# Antibody Fv design against a STAS/SEC14 domain-containing protein

The target was a STAS/SEC14 domain-containing protein from Rhodobacterales.

Target sequence: MPTSYSILSDRDLAVVVYEGEISVAERAELIAAVVRHRSFRPDQMHLVDLSAVTGWETALESAVSPGEVRQDWMRQNRQTLCVYYAPTETARALAGVLAKAWEGNPGVVPLVLDDEAEALAILGQTEMRVAELPRAA

Starting Fv, with heavy chain (HC) and light chain (LC) each numbered sequentially: VH: QVQLVESGPGLVQPSQSLSITCTVSGFKLKYFGIHWVRQSPGKGLEWLGVIWHNGDTDYNAAFISRLSITKDNSKSQVFFKMNSLQPNDTAVYYCDRELNGRSDVFYWGQGTLVTVSA VL: DVLMTQSPLSLPVSLGDQASISCRSSQTLVNSNGVTYLEWYLQKPGQSPKLLIYKVSFRPYGVPDRFSGSGSGTDFTLKISRVEAEDLGVYYCFQSYSDSYTFGGGTKLEIK

All structures and binding changes described here were predicted by computation, and none was measured in the lab.

## 1. HC F32L and LC S98Q

In our computational screen, HC F32L/LC S98Q was predicted to leave binding about unchanged. HC F32, in CDR-H1, had only grazed target Q79 and L111, whereas leucine settled against target L81, a hydrophobic strand residue. LC position 98, in CDR-L3, stayed at the fringe of target N77. Elsewhere, gains and losses may have offset each other, and the starting Fv remained the template.

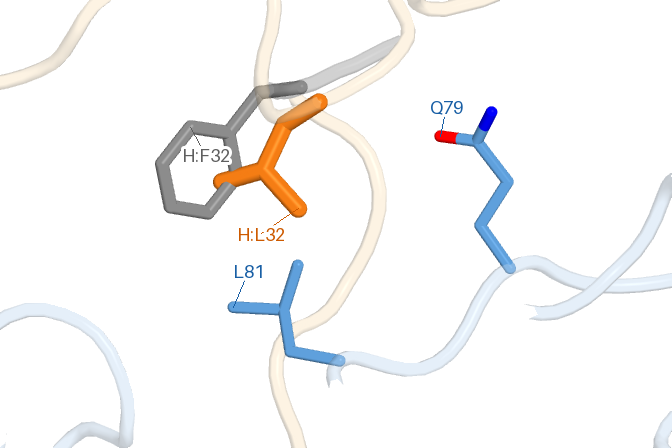
HC F32L near target Q79 and L81, with the old binder overlaid on the new pose, the old side chain gray, the new one orange and target residues blue. In every panel, a dashed line is a polar contact in that particular model; only those that persist from model to model count as bonds in the text.

## 2. HC L99S and LC S96H

Mutant HC L99S/LC S96H gave a large loss in predicted affinity and could not be placed reliably on the target. HC L99, in CDR-H3, had rested against target Q79, T80, L81 and V109. LC S96, in CDR-L3, had lain beside target R78 and hydrogen-bonded through its backbone to N77. Serine may have offered too little surface, or histidine may have crowded R78. Neither was kept.

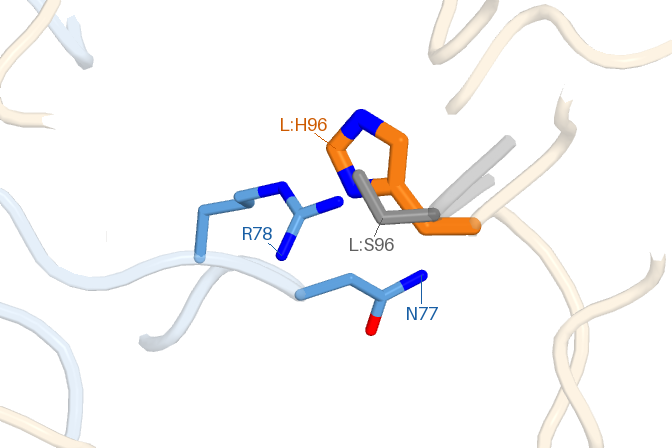
LC S96H with target N77 and R78.

## 3. HC R102L

With HC R102L, the binder was expected to bind far less avidly. The CDR-H3 arginine had hardly reached target A121, while leucine nestled among target M45, I122 and L123. That apparently good hydrophobic match, offset only by HC E98 slipping off target Q79, did not explain the loss. The template kept its arginine.

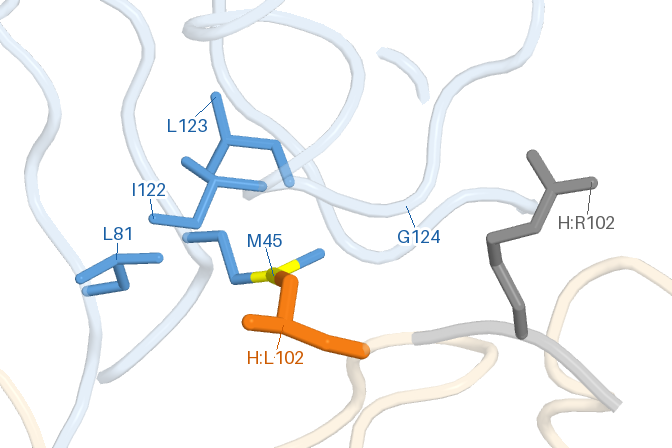
HC R102L near target M45, L81, I122, L123 and G124, with the old binder overlaid on the new pose.

## 4. HC L99Y

Following HC L99Y, the modelled complex showed improved binding. Tyrosine gave up leucine's contacts with target Q79, T80, L81 and V109 and lay against target R78 instead. This loop arginine already formed salt bridges with HC E98 and LC E39. Aromatic rings pair well with arginine, so enclosing R78 more fully was plausibly worth more than the lost contacts. The mutant became the template.

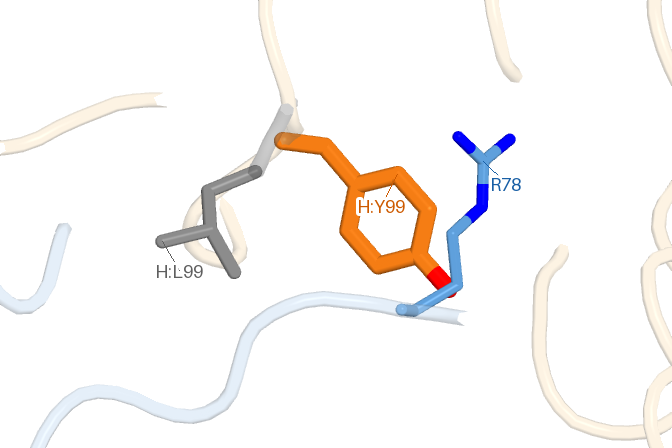
HC L99Y beside target R78, with the old binder overlaid on the new pose.

## 5. HC H53N and LC S96D

HC H53N/LC S96D was predicted to weaken binding. In CDR-H2, asparagine traded histidine's contact with target V109 for a hydrogen bond to Q79. LC D96 added salt bridges to target R75 and R78, but hydrogen bonds from HC H35 to R78 and from the HC Y31 backbone to Q79 disappeared. Another acid may have disturbed an arginine already well supplied with partners, although the HC substitution could also have been responsible. Both were dropped.

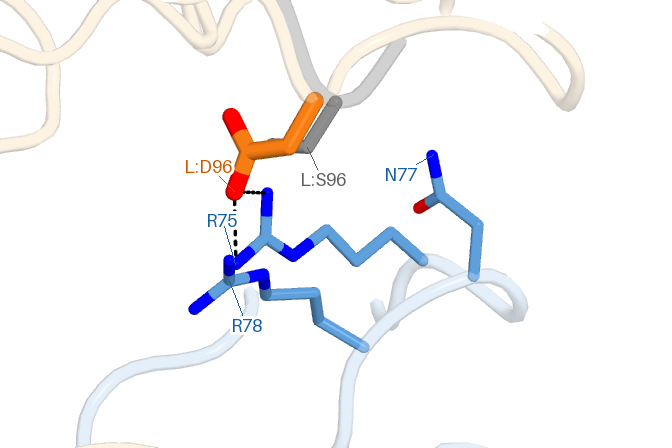
LC S96D with target R75, N77 and R78.

## 6. LC E39W

For mutant LC E39W, predicted affinity fell sharply, and no dependable bound structure emerged. The glutamate, in CDR-L1, had formed a salt bridge with target R78. Tryptophan removed that charge and added considerable bulk, probably spoiling the pocket that received the arginine. E39 stayed in the template.

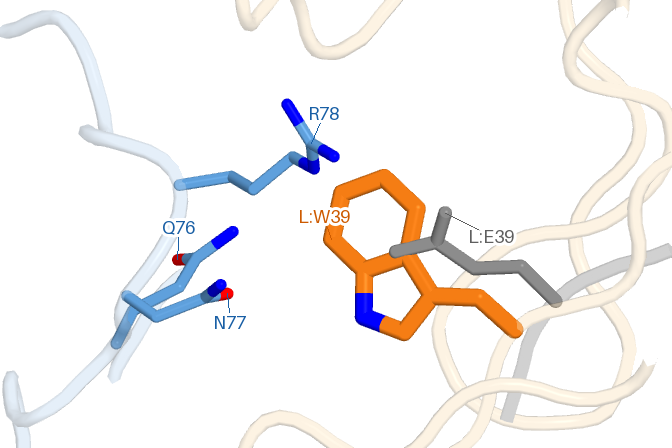
LC E39W with target Q76, N77 and R78.

## 7. HC E98S and HC Y99L

With HC E98S/Y99L, the model suggested less avid binding. Serine still hydrogen-bonded to target R78, but lacked glutamate's salt bridge and its hold on the target Q79 backbone. Leucine returned to target Q79 and L81, leaving R78 without the ring. Because this reversed an earlier gain, the cost of E98S alone remained unknown. The template was unchanged.

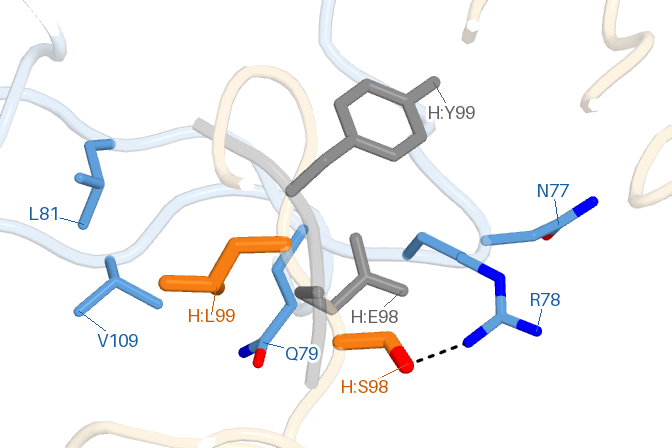
HC E98S/Y99L with target N77, R78, Q79, L81 and V109.

## 8. HC R102S and LC F58E

After HC R102S/LC F58E, the computed complex showed severely impaired binding. HC R102 had leaned on target G124 in this template, and serine scarcely reached it. LC F58, in CDR-L2, had covered target D10 and D12, whereas glutamate only skimmed S9. Repulsion from those aspartates was a reasonable explanation, but replacing R102 had already been costly on its own. Neither substitution was retained.

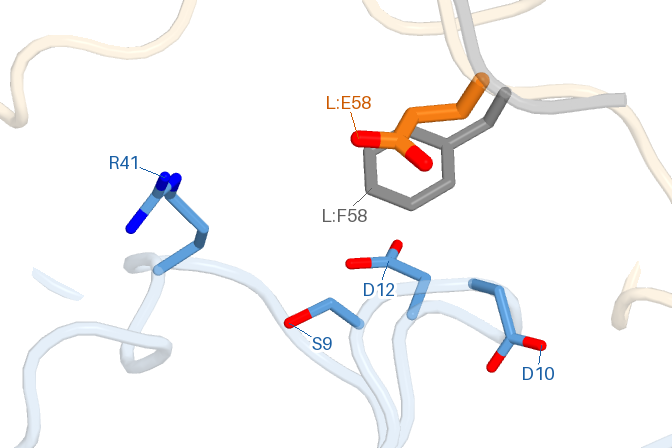
LC F58E with target S9, D10, D12 and R41.

## 9. HC F32S and HC N100G

The screen predicted weaker binding for HC F32S/N100G. In this template, HC F32 sat against target L81 and I122, and HC N100, in CDR-H3, hydrogen-bonded to the I122 backbone. Serine made no lasting contact, and glycine only brushed the area. HC H35 and LC Y41 also lost their hydrogen bonds to target R78, suggesting that trimming these side chains loosened the neighboring pocket. The mutant was set aside.

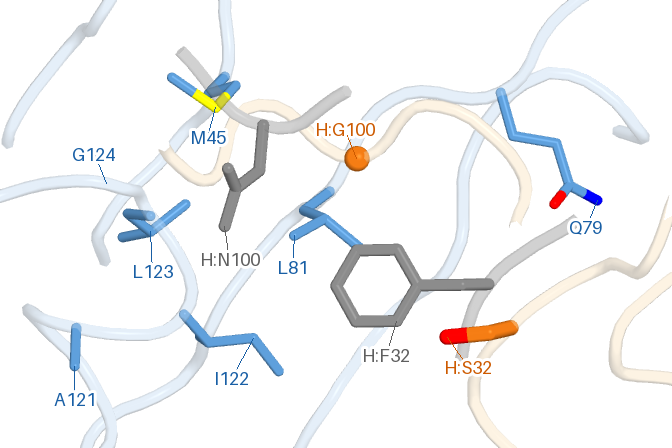
HC N100G/F32S with target M45, Q79, L81, A121, I122, L123 and G124.

## 10. LC N33F and LC F58L

Mutant LC N33F/F58L brought a gain in predicted affinity. In CDR-L1, phenylalanine kept asparagine's contacts with target P42 and W73 and extended to D72. Proline and tryptophan both offer good surfaces for an aromatic ring, which may account for the improvement. LC L58 stayed against target D12 but no longer reached D10, and LC Y37 lost a hydrogen bond to target D43. The substitutions were not tested separately, and both entered the template.

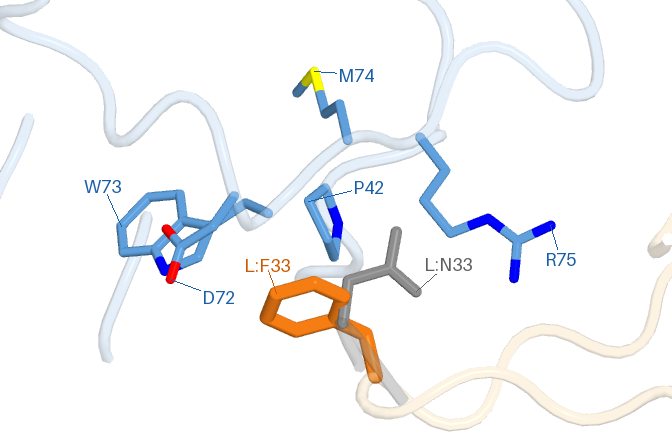
LC N33F with target P42, D72, W73, M74 and R75.

## 11. LC F33S and LC K55A

With LC F33S/K55A, the binder was predicted to bind much less avidly, and its position on the target became uncertain. Serine removed the ring that had met target P42, D72 and W73. Alanine removed the CDR-L2 lysine's salt bridges to target D12 and D43, along with its hydrogen bond to the D43 backbone. Either loss could have been decisive, and the template kept both residues.

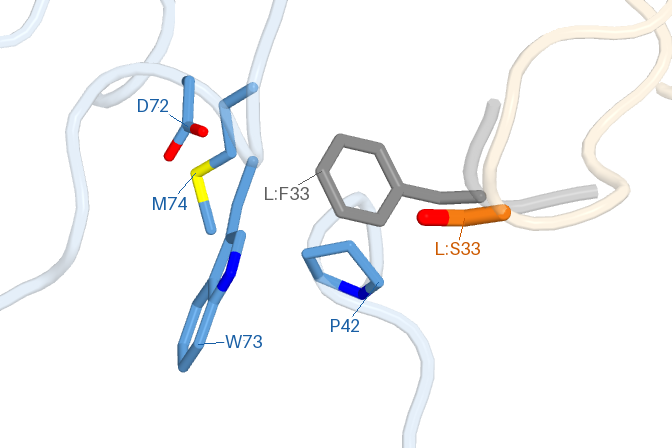
LC F33S near target P42, D72, W73 and M74, with the mutant overlaid on the template's pose.

## 12. HC F32I and HC N100Y

Following HC F32I/N100Y, modelled binding was greatly impaired. Isoleucine left target L81 and I122 and merely grazed Q79. Tyrosine lost asparagine's hydrogen bond to the I122 backbone and found no stable partner, while HC Y99 came away from target R78. Leucine had been tolerated at HC 32 in an earlier template, so isoleucine's branching or tyrosine's bulk may have been the obstacle. Both were rejected.

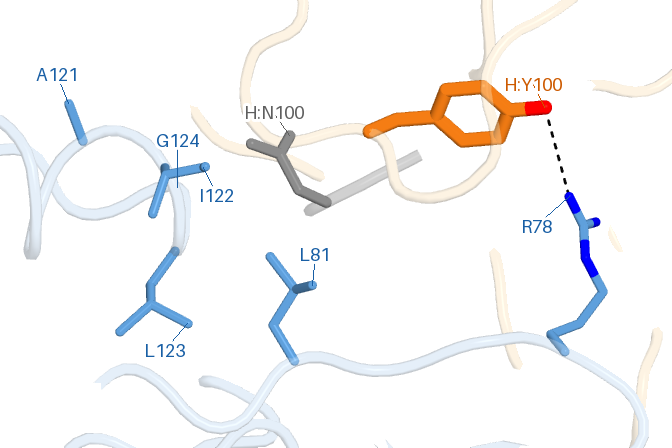
HC N100Y with target R78, L81, A121, I122, L123 and G124.

## 13. HC Y31S and HC Y99T

In the screen, HC Y31S/Y99T was predicted to weaken binding greatly. Serine at HC 31, in CDR-H1, preserved the backbone hydrogen bond to target Q79 but lost the ring's contacts with target V109 and L111. Threonine hardly reached target R78, which also lost its hydrogen bonds to HC H35 and LC Y41. The smaller side chains seemed unable to cover either site, and the template stood.

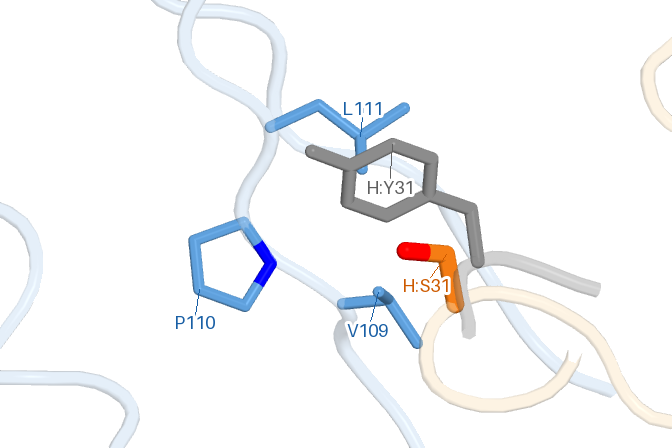
HC Y31S with target V109, P110 and L111.

## 14. LC F94L

Mutant LC F94L had about the same predicted affinity as the template. Phenylalanine and leucine at this CDR-L3 position both made only glancing contact with target R78, which suggested that the ring contributed little. The template was left as it was.

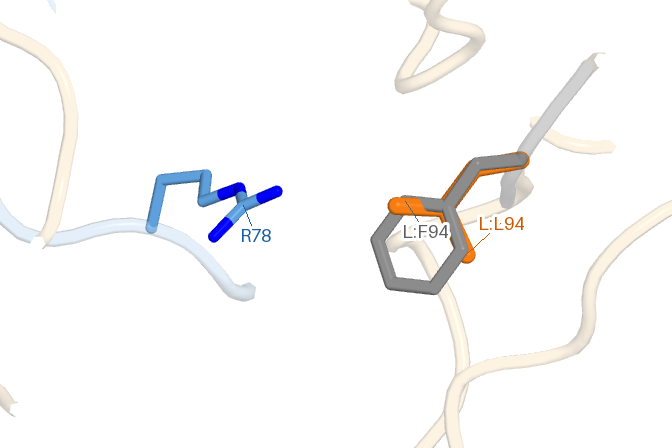
LC F94L beside target R78.

## 15. HC F32S and LC F33I

With HC F32S/LC F33I, far less avid binding was expected, and the model found no convincing complex. The mutant lacked both the HC ring against target L81 and I122 and the LC ring against target P42, D72 and W73. Isoleucine was hydrophobic but may have been the wrong shape. HC F32S had also appeared in an earlier weakened mutant, so the blame could not be apportioned. Neither was carried forward.

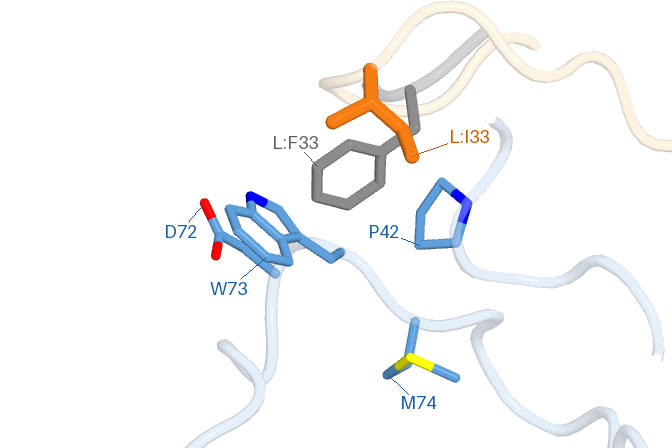
LC F33I with target P42, D72, W73 and M74.

## 16. HC Y31F and HC W52T

After HC Y31F/W52T, the predicted complex showed much poorer binding. Phenylalanine kept contact with target L111 but lost V109 and the backbone hydrogen bond to Q79. In CDR-H2, threonine settled against target Q79, where tryptophan had lightly touched Q76, N77 and Q79. New contacts formed with N77, but HC H35 and Y99 both let go of R78. Tryptophan may have been shaping the pocket despite its light contacts, though the missing tyrosine hydroxyl could also have mattered. Both were discarded.

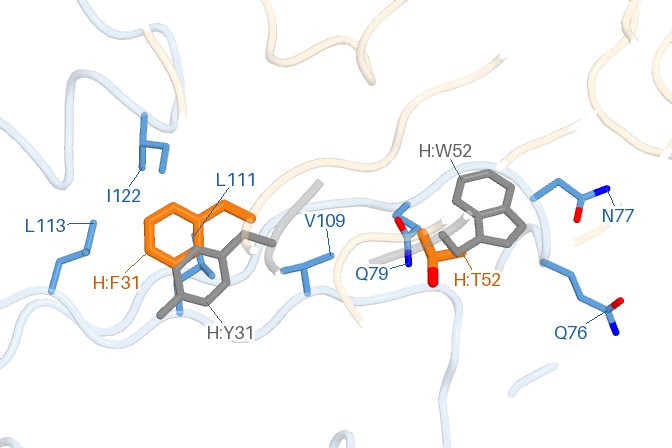
HC Y31F/W52T with target Q76, N77, Q79, V109, L111, L113 and I122.

## 17. LC F94L and LC Y101L

LC F94L/Y101L was predicted to strengthen binding. LC position 94 again only grazed target R78. At LC 101, in CDR-L3, leucine exchanged tyrosine's hydrogen bond to the target N77 backbone for close packing against that residue, and HC W52 came into contact with N77 and R78. Since F94L alone had made little difference, Y101L was the likelier cause, perhaps by giving the target loop room to seat. Both substitutions were kept.

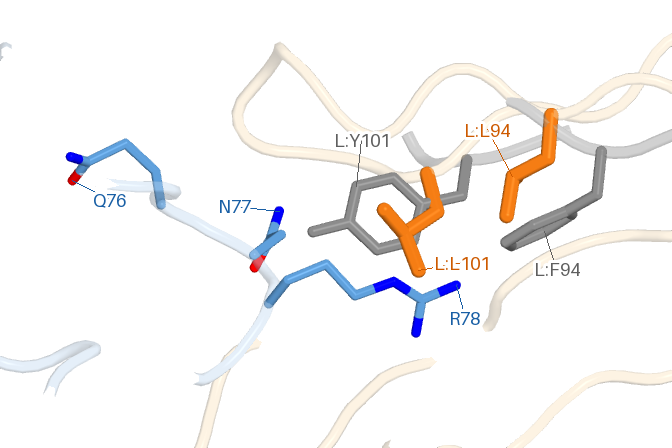
LC Y101L/F94L with target Q76, N77 and R78.

## The resulting design

The best design carried HC L99Y and LC N33F/F58L/F94L/Y101L. It was predicted to bind far better than the starting Fv, with a confidently modelled interface.

Final sequence: VH: QVQLVESGPGLVQPSQSLSITCTVSGFKLKYFGIHWVRQSPGKGLEWLGVIWHNGDTDYNAAFISRLSITKDNSKSQVFFKMNSLQPNDTAVYYCDREYNGRSDVFYWGQGTLVTVSA VL: DVLMTQSPLSLPVSLGDQASISCRSSQTLVNSFGVTYLEWYLQKPGQSPKLLIYKVSLRPYGVPDRFSGSGSGTDFTLKISRVEAEDLGVYYCLQSYSDSLTFGGGTKLEIK

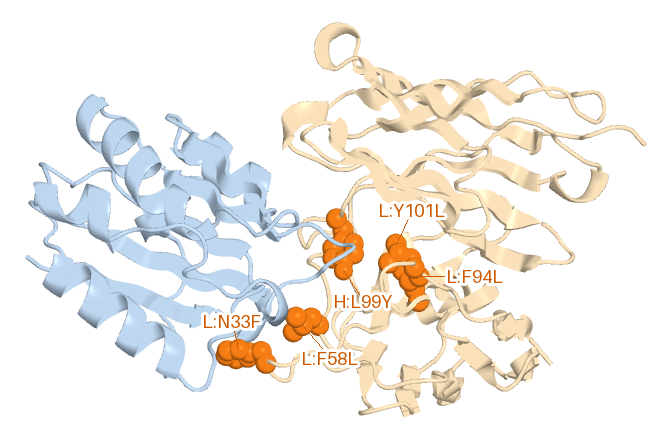
The whole final complex, with the target pale blue, the binder pale orange and side chains that differ from the start shown as orange spheres.

## What the predictions favored for this target

The interface centered on the target loop N77–Q79. The predictions favored surrounding target R78 with acids at HC 98 and LC 39, a tyrosine ring at HC 99 and a hydrogen bond from framework LC Y41. Target N77 was well served by HC W52 and a leucine at LC 101, while Q79 accepted backbone hydrogen bonds from CDR-H1.

Around that center, the favored designs placed HC Y31 and F32 over the hydrophobic target residues L81, L111 and I122, with HC N100 bonding to the I122 backbone. They set an aromatic residue at LC 33 against target P42 and W73, LC K55 between target D12 and D43, and an uncharged side chain at LC 58. HC R102 was worth keeping, though its contacts did not show why.

The predictions disfavored bulk in place of LC E39, and also mutants that shrank the contacting aromatics to serine or threonine, added an acid beside R78 or placed one near target D10 and D12. Most of these lessons came from paired substitutions and remained tentative for any single position. New contacts alone did not ensure better predicted binding, and many weakened mutants had lost part of the network around R78.